The target is the bacterial Phage Tail Protein X, with the sequence: MDEYITVQGDTWDIIAREQLGDEKYIGQLIDCNLKYIDMVIFSAGVSLAIPEIDSEEEEDTDLPPWRVDDDE

The starting design is a 76-residue minibinder of three helices: SNAARARMLAILKNMFDNQTYAFNYFMRKGDKDKARLAYEVLVRLGARIIRVSGGEPRTTRASERALRRHRAALAQ

Predicted starting complex, target first:
Amino acid sequence: MDEYITVQGDTWDIIAREQLGDEKYIGQLIDCNLKYIDMVIFSAGVSLAIPEIDSEEEEDTDLPPWRVDDDE
Amino acid sequence: SNAARARMLAILKNMFDNQTYAFNYFMRKGDKDKARLAYEVLVRLGARIIRVSGGEPRTTRASERALRRHRAALAQ
């Protein structure tokens, strides 16, 4: 498990994309950094644990609800 | 201003999406304690989204509907 130091304006999706390759890994990222679960926008200098994602990774195919709000 | 409100809404909606990813991950793992933590963040974000939108009906309905689905999933 590696360490990442945030920059001003980082968010969970940015970090997941840049450090883990895809925003679908946000759950794994937050699980390793649970004390920051309610963070909206990171200030610079926060130390986050970066989990390893390998062949056992789960696929998360659920779409966020905001992207399908007109199906009803 | 309208531009500042729109930017804040985009940020809050993006954070709601991020927490939805976390909620779904914890539910899939069967970790309902952590799923409940993510759900509580979603509730707070949903309330902020509605307030910042000025109660705009489409935004309000989308937020409340998403929270209802997640609460129902936790009850199963």
């Amino acid at each position: 498990m590696d360490e990442y130091i945030t920059v001003q304006g980082d968010t969970w999706d940015i970090i997941a994309r840049e450090q883990l390759g895809d925003e679908k890994y946000i759950g794994q990222l937050i699980d390793c950094n649970l004390k920051y679960i309610d963070m909206v926008i990171f200030s610079a200098g926060v130390s986050l644990a970066i989990p390893e994602i390998d062949s056992e990774e789960e696929e998360d195919t659920d779409l966020p609800p905001w992207r399908v709000d007109d199906d009803e | 201003s309208n531009a500042a409100r729109a930017r804040m809404l985009a940020i809050l909606k993006n954070m709601f999406d991020n927490q939805t990813y976390a909620f779904n991950y914890f539910m899939r793992k069967g970790d309902k304690d952590k799923a409940r933590l993510a759900y509580e963040v979603l509730v707070r974000l949903g309330a902020r989204i509605i307030r910042v939108s000025g109660g705009e009906p489409r935004t309000t309905r989308a937020s409340e509907r998403a929270l209802r689905r997640h609460r129902a999933a936790l009850a199963q």

The site combines a hydrophobic surface, including target Trp12, Ile26, Leu34, Ile37, Val40 and Ile41, with the acidic side chains of Asp13, Asp31 and Asp38. The binder's first two helices cover this surface, and the starting design also meets the target's acidic C-terminal stretch around Trp66. All structures here are predicted, and every verdict on binding is computed from them rather than measured. Each mutant is made from, and compared with, the best design so far, called the incumbent.

## Mutant 1: position 37

Changing leucine 37 to phenylalanine, in helix 2, gives a far poorer predicted binder, and the starting design stays. The leucine only grazes target Leu34 and Ile37, whereas the ring packs against Ile37. Binder Asp17 also gains hydrogen bonds to the backbone of target Trp66 and Arg67. These added contacts do not explain the decline.

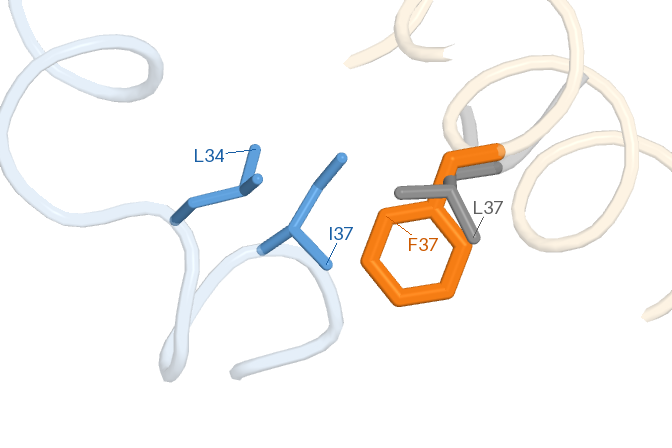
Leucine 37 to phenylalanine, with the old side chain in gray, the new one in orange, and target Leu34 and Ile37 in blue. Dashes in these pictures mark polar contacts in a single prediction; only those that persist from model to model count as bonds in the text.

## Mutant 2: position 38

Alanine 38 to valine makes a better predicted binder, which becomes the incumbent. From helix 2, alanine scarcely reaches target Ile37, while valine rests against it. The two extra methyl groups probably fill a small hydrophobic gap. Elsewhere, binder Tyr25 gains a hydrogen bond to target Asp31.

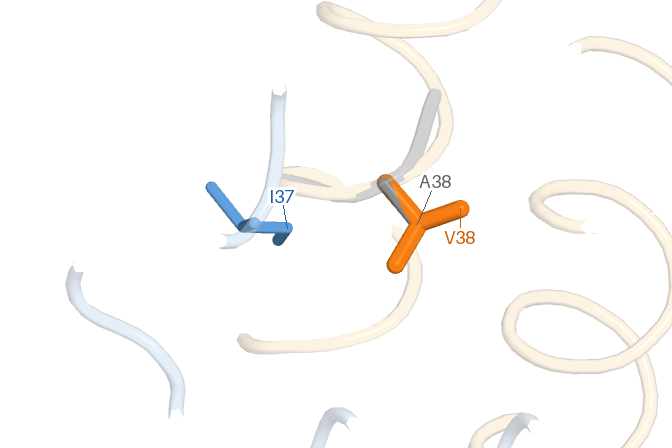
Alanine 38 to valine, beside target Ile37.

## Mutant 3: position 19

With glutamine 19 changed to phenylalanine, the design is a poorer predicted binder and is set aside. This helix 1 glutamine hydrogen-bonds to the backbone of target Ile37. Phenylalanine lies against target Trp12, Ile30 and Ile37 but cannot make that bond, and the bond from binder Tyr25 to target Asp31 also disappears. Extra hydrophobic contact apparently fails to repay the polar losses.

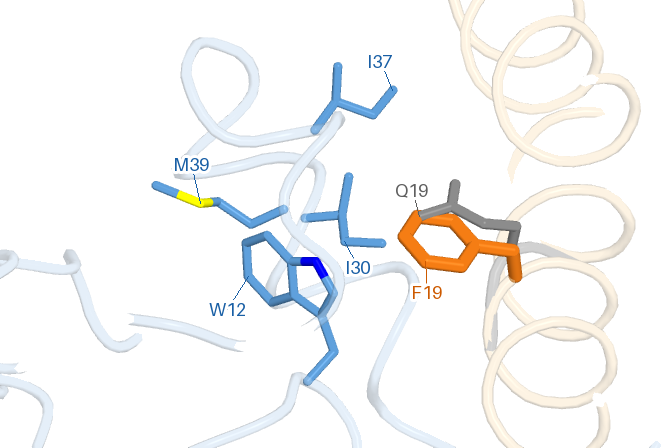
Glutamine 19 to phenylalanine, among target Trp12, Ile30, Ile37 and Met39.

## Mutant 4: positions 3 and 19

Alanine 3 to glutamate and glutamine 19 to histidine together leave predicted binding about the same, so the incumbent stands. Position 3 has no stable target contact in either form. Histidine preserves the hydrogen bond to the backbone of target Ile37, which suggests why it is tolerated where phenylalanine is not.

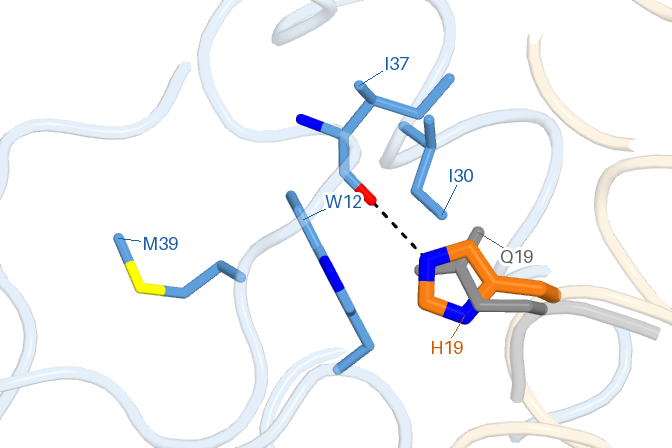
Glutamine 19 to histidine, among target Trp12, Ile30, Ile37 and Met39.

## Mutant 5: position 28

Arginine 28 to asparagine yields a comparable predicted binder and is not retained. Late in helix 1, the arginine lies against target Asp60, while the shorter asparagine merely brushes target Thr61. The positive charge seems to contribute little here.

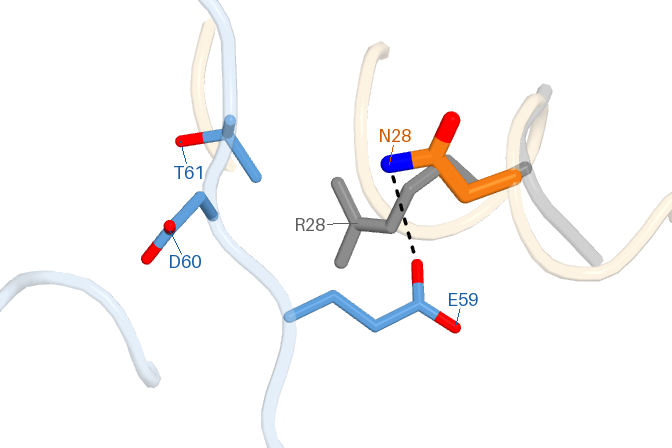
Arginine 28 to asparagine, near target Glu59, Asp60 and Thr61.

## Mutant 6: position 26

A far poorer predicted binder results from changing phenylalanine 26 to arginine, and it is discarded. The helix 1 ring packs against target Asp31 in the incumbent. Arginine could in principle pair with that carboxylate, but the mutant cannot be placed reliably on the target, so its contacts are unknown.

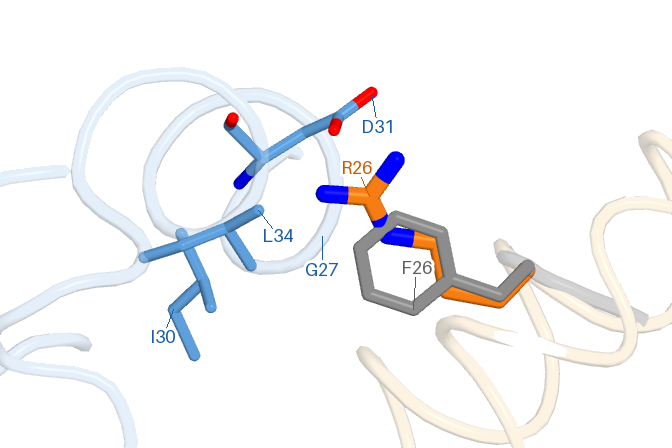
Phenylalanine 26 to arginine, laid onto the incumbent's pose beside target Gly27, Ile30, Asp31 and Leu34.

## Mutant 7: positions 26 and 58

Phenylalanine 26 to histidine, combined with arginine 58 to proline, gives a much poorer predicted binder, and neither is kept. In the incumbent, Phe26 meets target Asp31 and Arg58 skims target Asp71; the mutant has no dependable binding arrangement. The smaller, more polar ring may pack less well, or proline may disturb helix 3, but the effects cannot be separated.

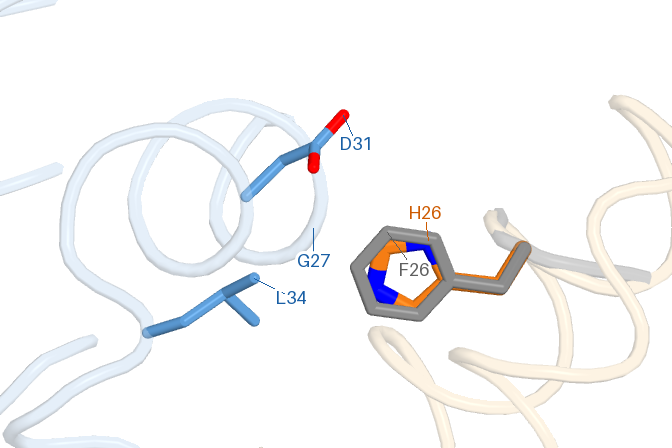
Phenylalanine 26 to histidine, laid onto the incumbent's pose beside target Gly27, Asp31 and Leu34.

## Mutant 8: position 21

Tyrosine 21 to histidine is neither better nor poorer in predicted binding, and the incumbent remains. The helix 1 tyrosine contacts target Glu23, Lys24, Ile26 and Pro64. Histidine keeps Ile26, meets target Leu63 and hydrogen-bonds to target Asp60, apparently an even exchange.

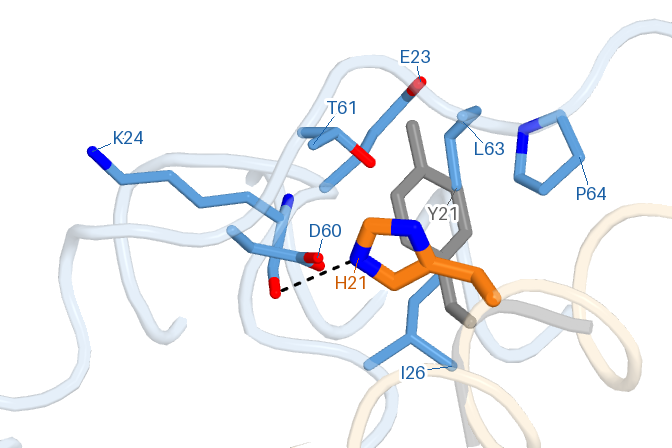
Tyrosine 21 to histidine, with target residues including Glu23, Ile26, Asp60 and Leu63.

## Mutant 9: positions 15 and 63

Changing methionine 15 to leucine and serine 63 to tryptophan produces a poorer predicted binder, which is dropped. In helix 1, methionine contacts target Trp12 and Val40, whereas leucine contacts Thr11, Val40 and Ile41. In helix 3, tryptophan loses serine's light touch on target Trp66 and finds no steady partner. Branching at position 15 may fit badly, though either substitution could be responsible.

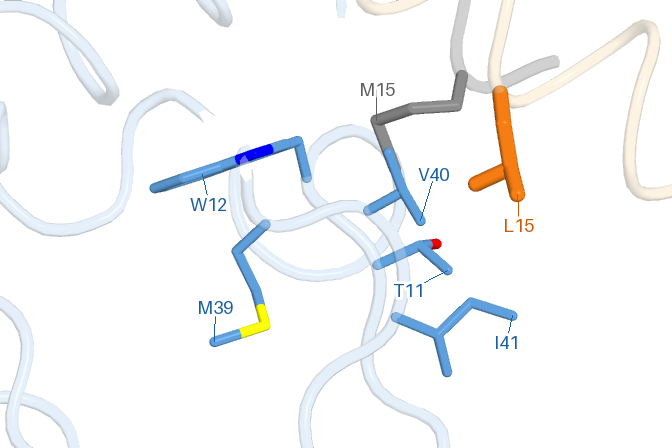
Methionine 15 to leucine, among target Thr11, Trp12, Met39, Val40 and Ile41.

## Mutant 10: positions 45 and 63

Leucine 45 to tyrosine with serine 63 to lysine gives a similar predicted binder and is not carried forward. Where the helix 2 leucine grazes target Val40, tyrosine packs against it and hydrogen-bonds to the backbone of target Asp38. The lysine forms a salt bridge with target Asp70. These new polar contacts may only just repay the cost of displacing water.

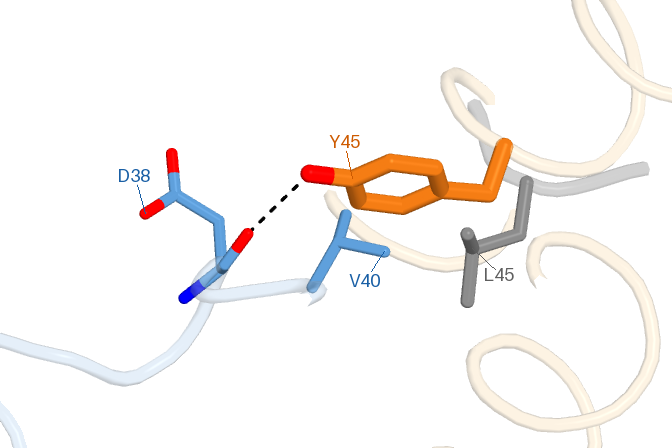
Leucine 45 to tyrosine, beside target Asp38 and Val40.

## Mutant 11: positions 28 and 70

Arginine 28 to leucine and histidine 70 to methionine leave predicted binding essentially level, and the incumbent holds. Leucine only skims target Asp60 and Thr61, again suggesting that the arginine is dispensable. In helix 3, methionine reaches target Trp66 where histidine has no stable contact, without evident net benefit.

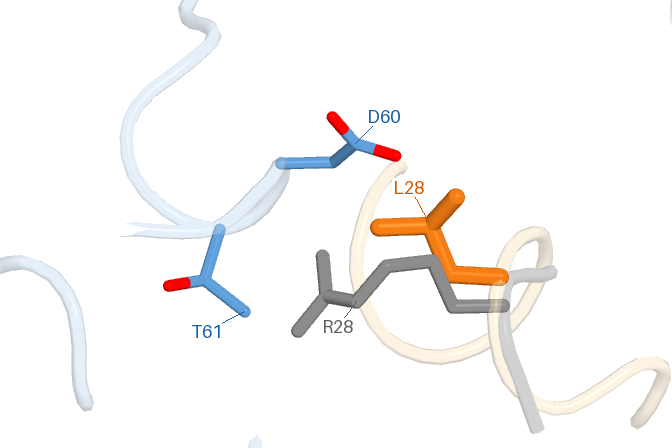
Arginine 28 to leucine, near target Asp60 and Thr61.

## Mutant 12: position 62

An equivalent predicted binder follows from alanine 62 to glycine, which is not adopted. The helix 3 alanine sits against target Trp66, while glycine hardly reaches Pro65 or Trp66. That packing seems to matter little, although a new salt bridge from binder Asp17 to target Arg67 may compensate.

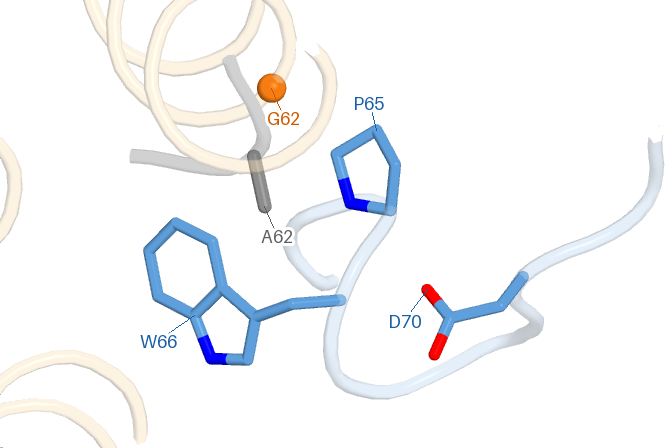
Alanine 62 to glycine, near target Pro65, Trp66 and Asp70.

## Mutant 13: positions 21 and 38

Tyrosine 21 to aspartate plus valine 38 to glutamate makes a far poorer predicted binder, and both are rejected. The original side chains cover target Ile26 and Ile37 respectively, and no trustworthy pose emerges for the mutant. Placing carboxylates against hydrophobic patches on an acidic target is probably unfavorable, though the share of each is unknown.

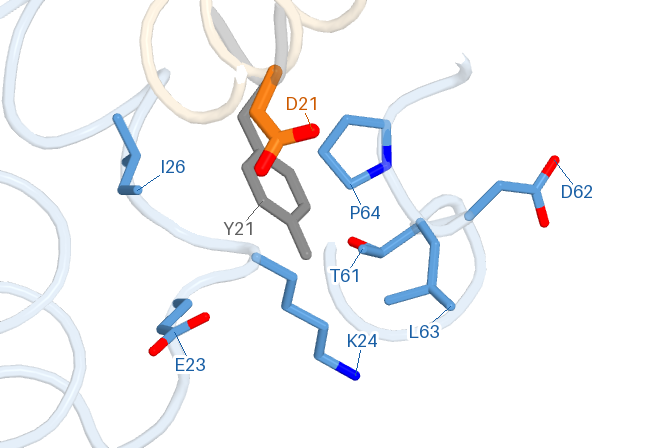
Tyrosine 21 to aspartate, laid onto the incumbent's pose near target Glu23, Lys24, Ile26 and Pro64.

## Mutant 14: positions 15 and 19

With methionine 15 to glycine and glutamine 19 to histidine, the design is a far better predicted binder and becomes the incumbent, retaining Val38. Glycine gives up methionine's packing on target Trp12 and only brushes Val40, which binder Leu45 now packs against. Histidine maintains the bond to the backbone of target Ile37. Because histidine brings no gain in mutant 4, removing bulk at position 15 plausibly helps the helices settle, but glycine is never tested alone.

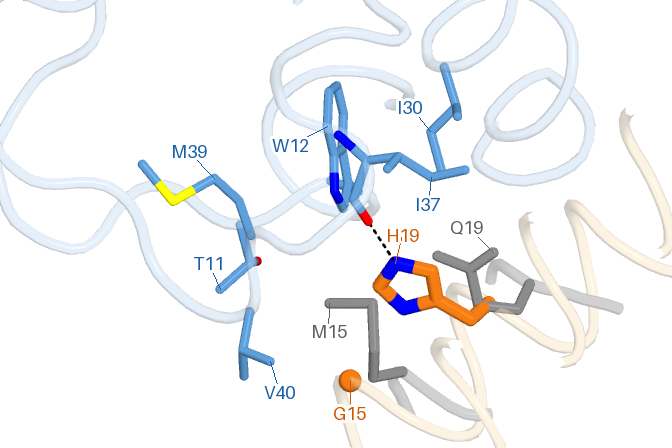
Methionine 15 to glycine and glutamine 19 to histidine, with target residues including Trp12, Ile37 and Val40.

## Mutant 15: positions 14 and 34

Asparagine 14 to lysine and lysine 34 to glutamine give a poorer predicted binder and are not kept. Position 14 trades a hydrogen bond with target Asp13 for a salt bridge. Position 34 still contacts target Leu34 but loses its salt bridge to target Asp31, which now lies close to the binder's own Asp31. That repulsion may outweigh the new ion pair, though neither substitution is isolated.

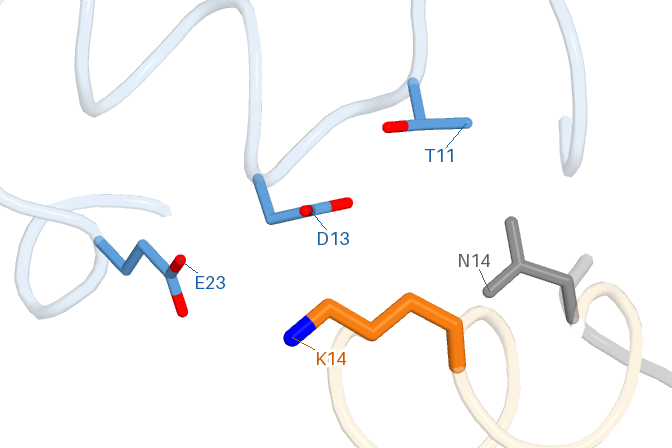
Asparagine 14 to lysine, near target Thr11, Asp13 and Glu23.

## Mutant 16: positions 18 and 26

Asparagine 18 to valine with phenylalanine 26 to tyrosine roughly matches the incumbent as a predicted binder and does not replace it. Valine loses the hydrogen bond to target Asp13 but still packs against Trp12, Asp13 and Ile26. Tyrosine keeps a ring against target Asp31 and adds a hydrogen bond to it. The pose shifts and binder Lys29 loses its salt bridge to that aspartate, so gains and losses may cancel.

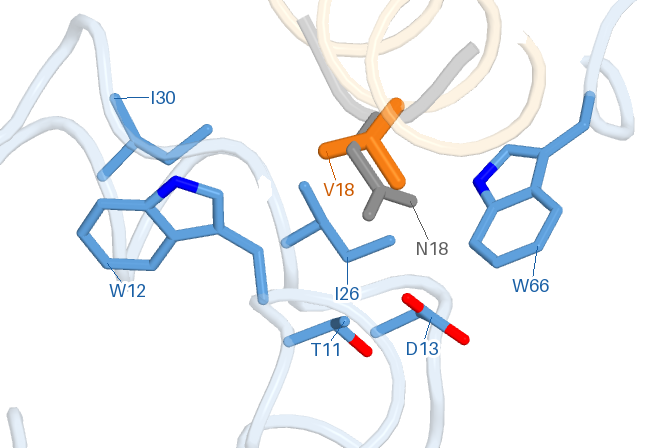
Asparagine 18 to valine, with target residues including Trp12, Asp13, Ile26 and Trp66.

## Mutant 17: positions 21 and 41

Changing tyrosine 21 to arginine and valine 41 to arginine makes little difference to predicted binding, and the incumbent stays. Binder Arg21 still contacts target Glu23 and Ile26 and adds a salt bridge to Glu59. Binder Arg41, in helix 2, stays against target Ile37 and pairs with Asp38. Arginine's long aliphatic stem probably preserves the packing, while the charges bring no clear net gain.

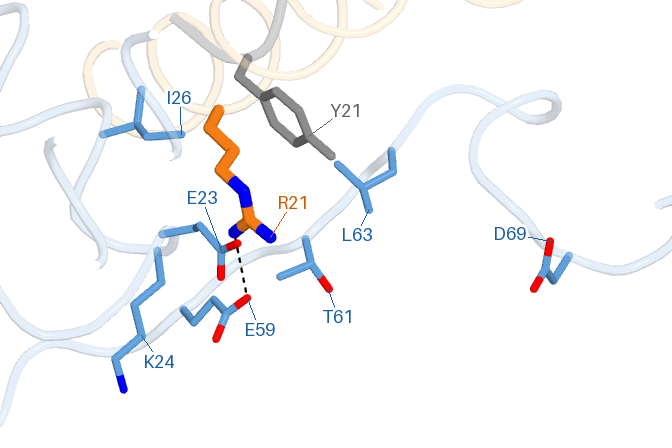
Tyrosine 21 to arginine, with target residues including Glu23, Ile26 and Glu59.

## Mutant 18: position 18

Asparagine 18 to leucine is a poorer predicted binder and is set aside. Leucine touches target Asp13 but loses the hydrogen bond to it, along with the packing against Trp12 and Ile26. Binder Asn14 loses its bond to the same aspartate. Since valine is tolerated in mutant 16, albeit alongside another substitution, leucine's larger size may matter more than its lack of polarity.

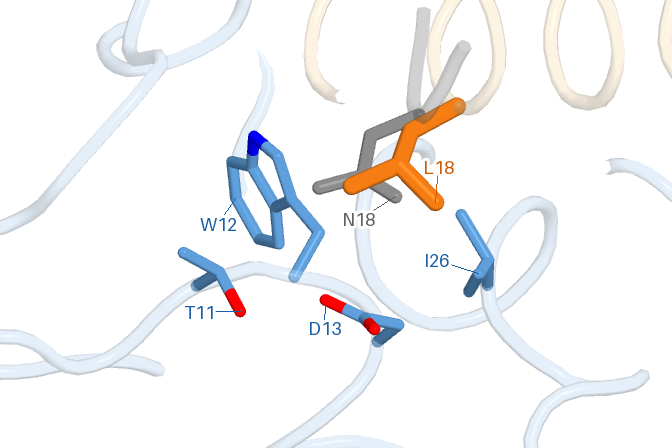
Asparagine 18 to leucine, among target Thr11, Trp12, Asp13 and Ile26.

## Mutant 19: positions 21 and 70

Tyrosine 21 to isoleucine and histidine 70 to leucine yield a better predicted binder, the new incumbent. Isoleucine gives up tyrosine's hydrogen bond and packing with target Glu23, keeping only target Ile26, and the pose shifts. Position 70 has no steady target contact before or after. A compact aliphatic side chain may suit Ile26, or leucine may stabilize helix 3; the contacts do not decide between them.

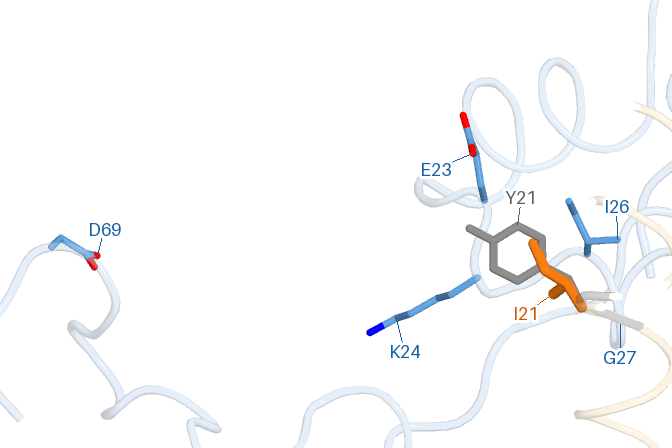
Tyrosine 21 to isoleucine, with target residues including Glu23, Lys24 and Ile26.

## What the predictions favor

The best design overall, a far better predicted binder than the start, carries Gly15, His19, Ile21, Val38 and Leu70 and has a confidently modelled interface: SNAARARMLAILKNGFDNHTIAFNYFMRKGDKDKARLVYEVLVRLGARIIRVSGGEPRTTRASERALRRLRAALAQ

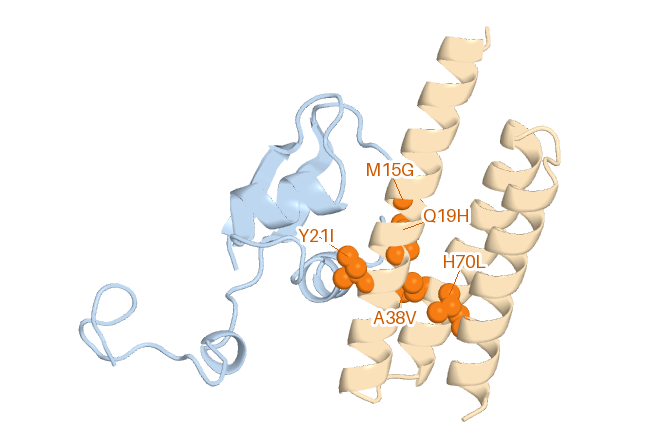
The final complex, with the target in pale blue, the binder in pale orange and the side chains that differ from the start as orange spheres.

The predictions favor an interface carried by helices 1 and 2. Binder Ile11, Ile21, Val41 and Leu45 cover target Ile41, Ile26, Ile37 and Val40 respectively. Around this hydrophobic core, binder Asn14 and Asn18 hydrogen-bond to target Asp13, and binder Arg44 pairs with target Asp38. Target Asp31 receives both the rings of binder Tyr25 and Phe26 and the charges of binder Lys29 and Lys34.

Within the binder, the favored choices are a small branched hydrophobe at 38, glycine at 15 together with a hydrogen-bonding histidine at 19, phenylalanine or tyrosine at 26, and a side chain at 21 that packs against target Ile26. Extra contacts with the target's C-terminal stretch bring no evident predicted gain. The predictions disfavor phenylalanine at 19 or 37, leucine at 18 and arginine at 26. On the weaker evidence of paired substitutions, they also argue against acidic residues at 21 and 38 and against removing the positive charge at 34.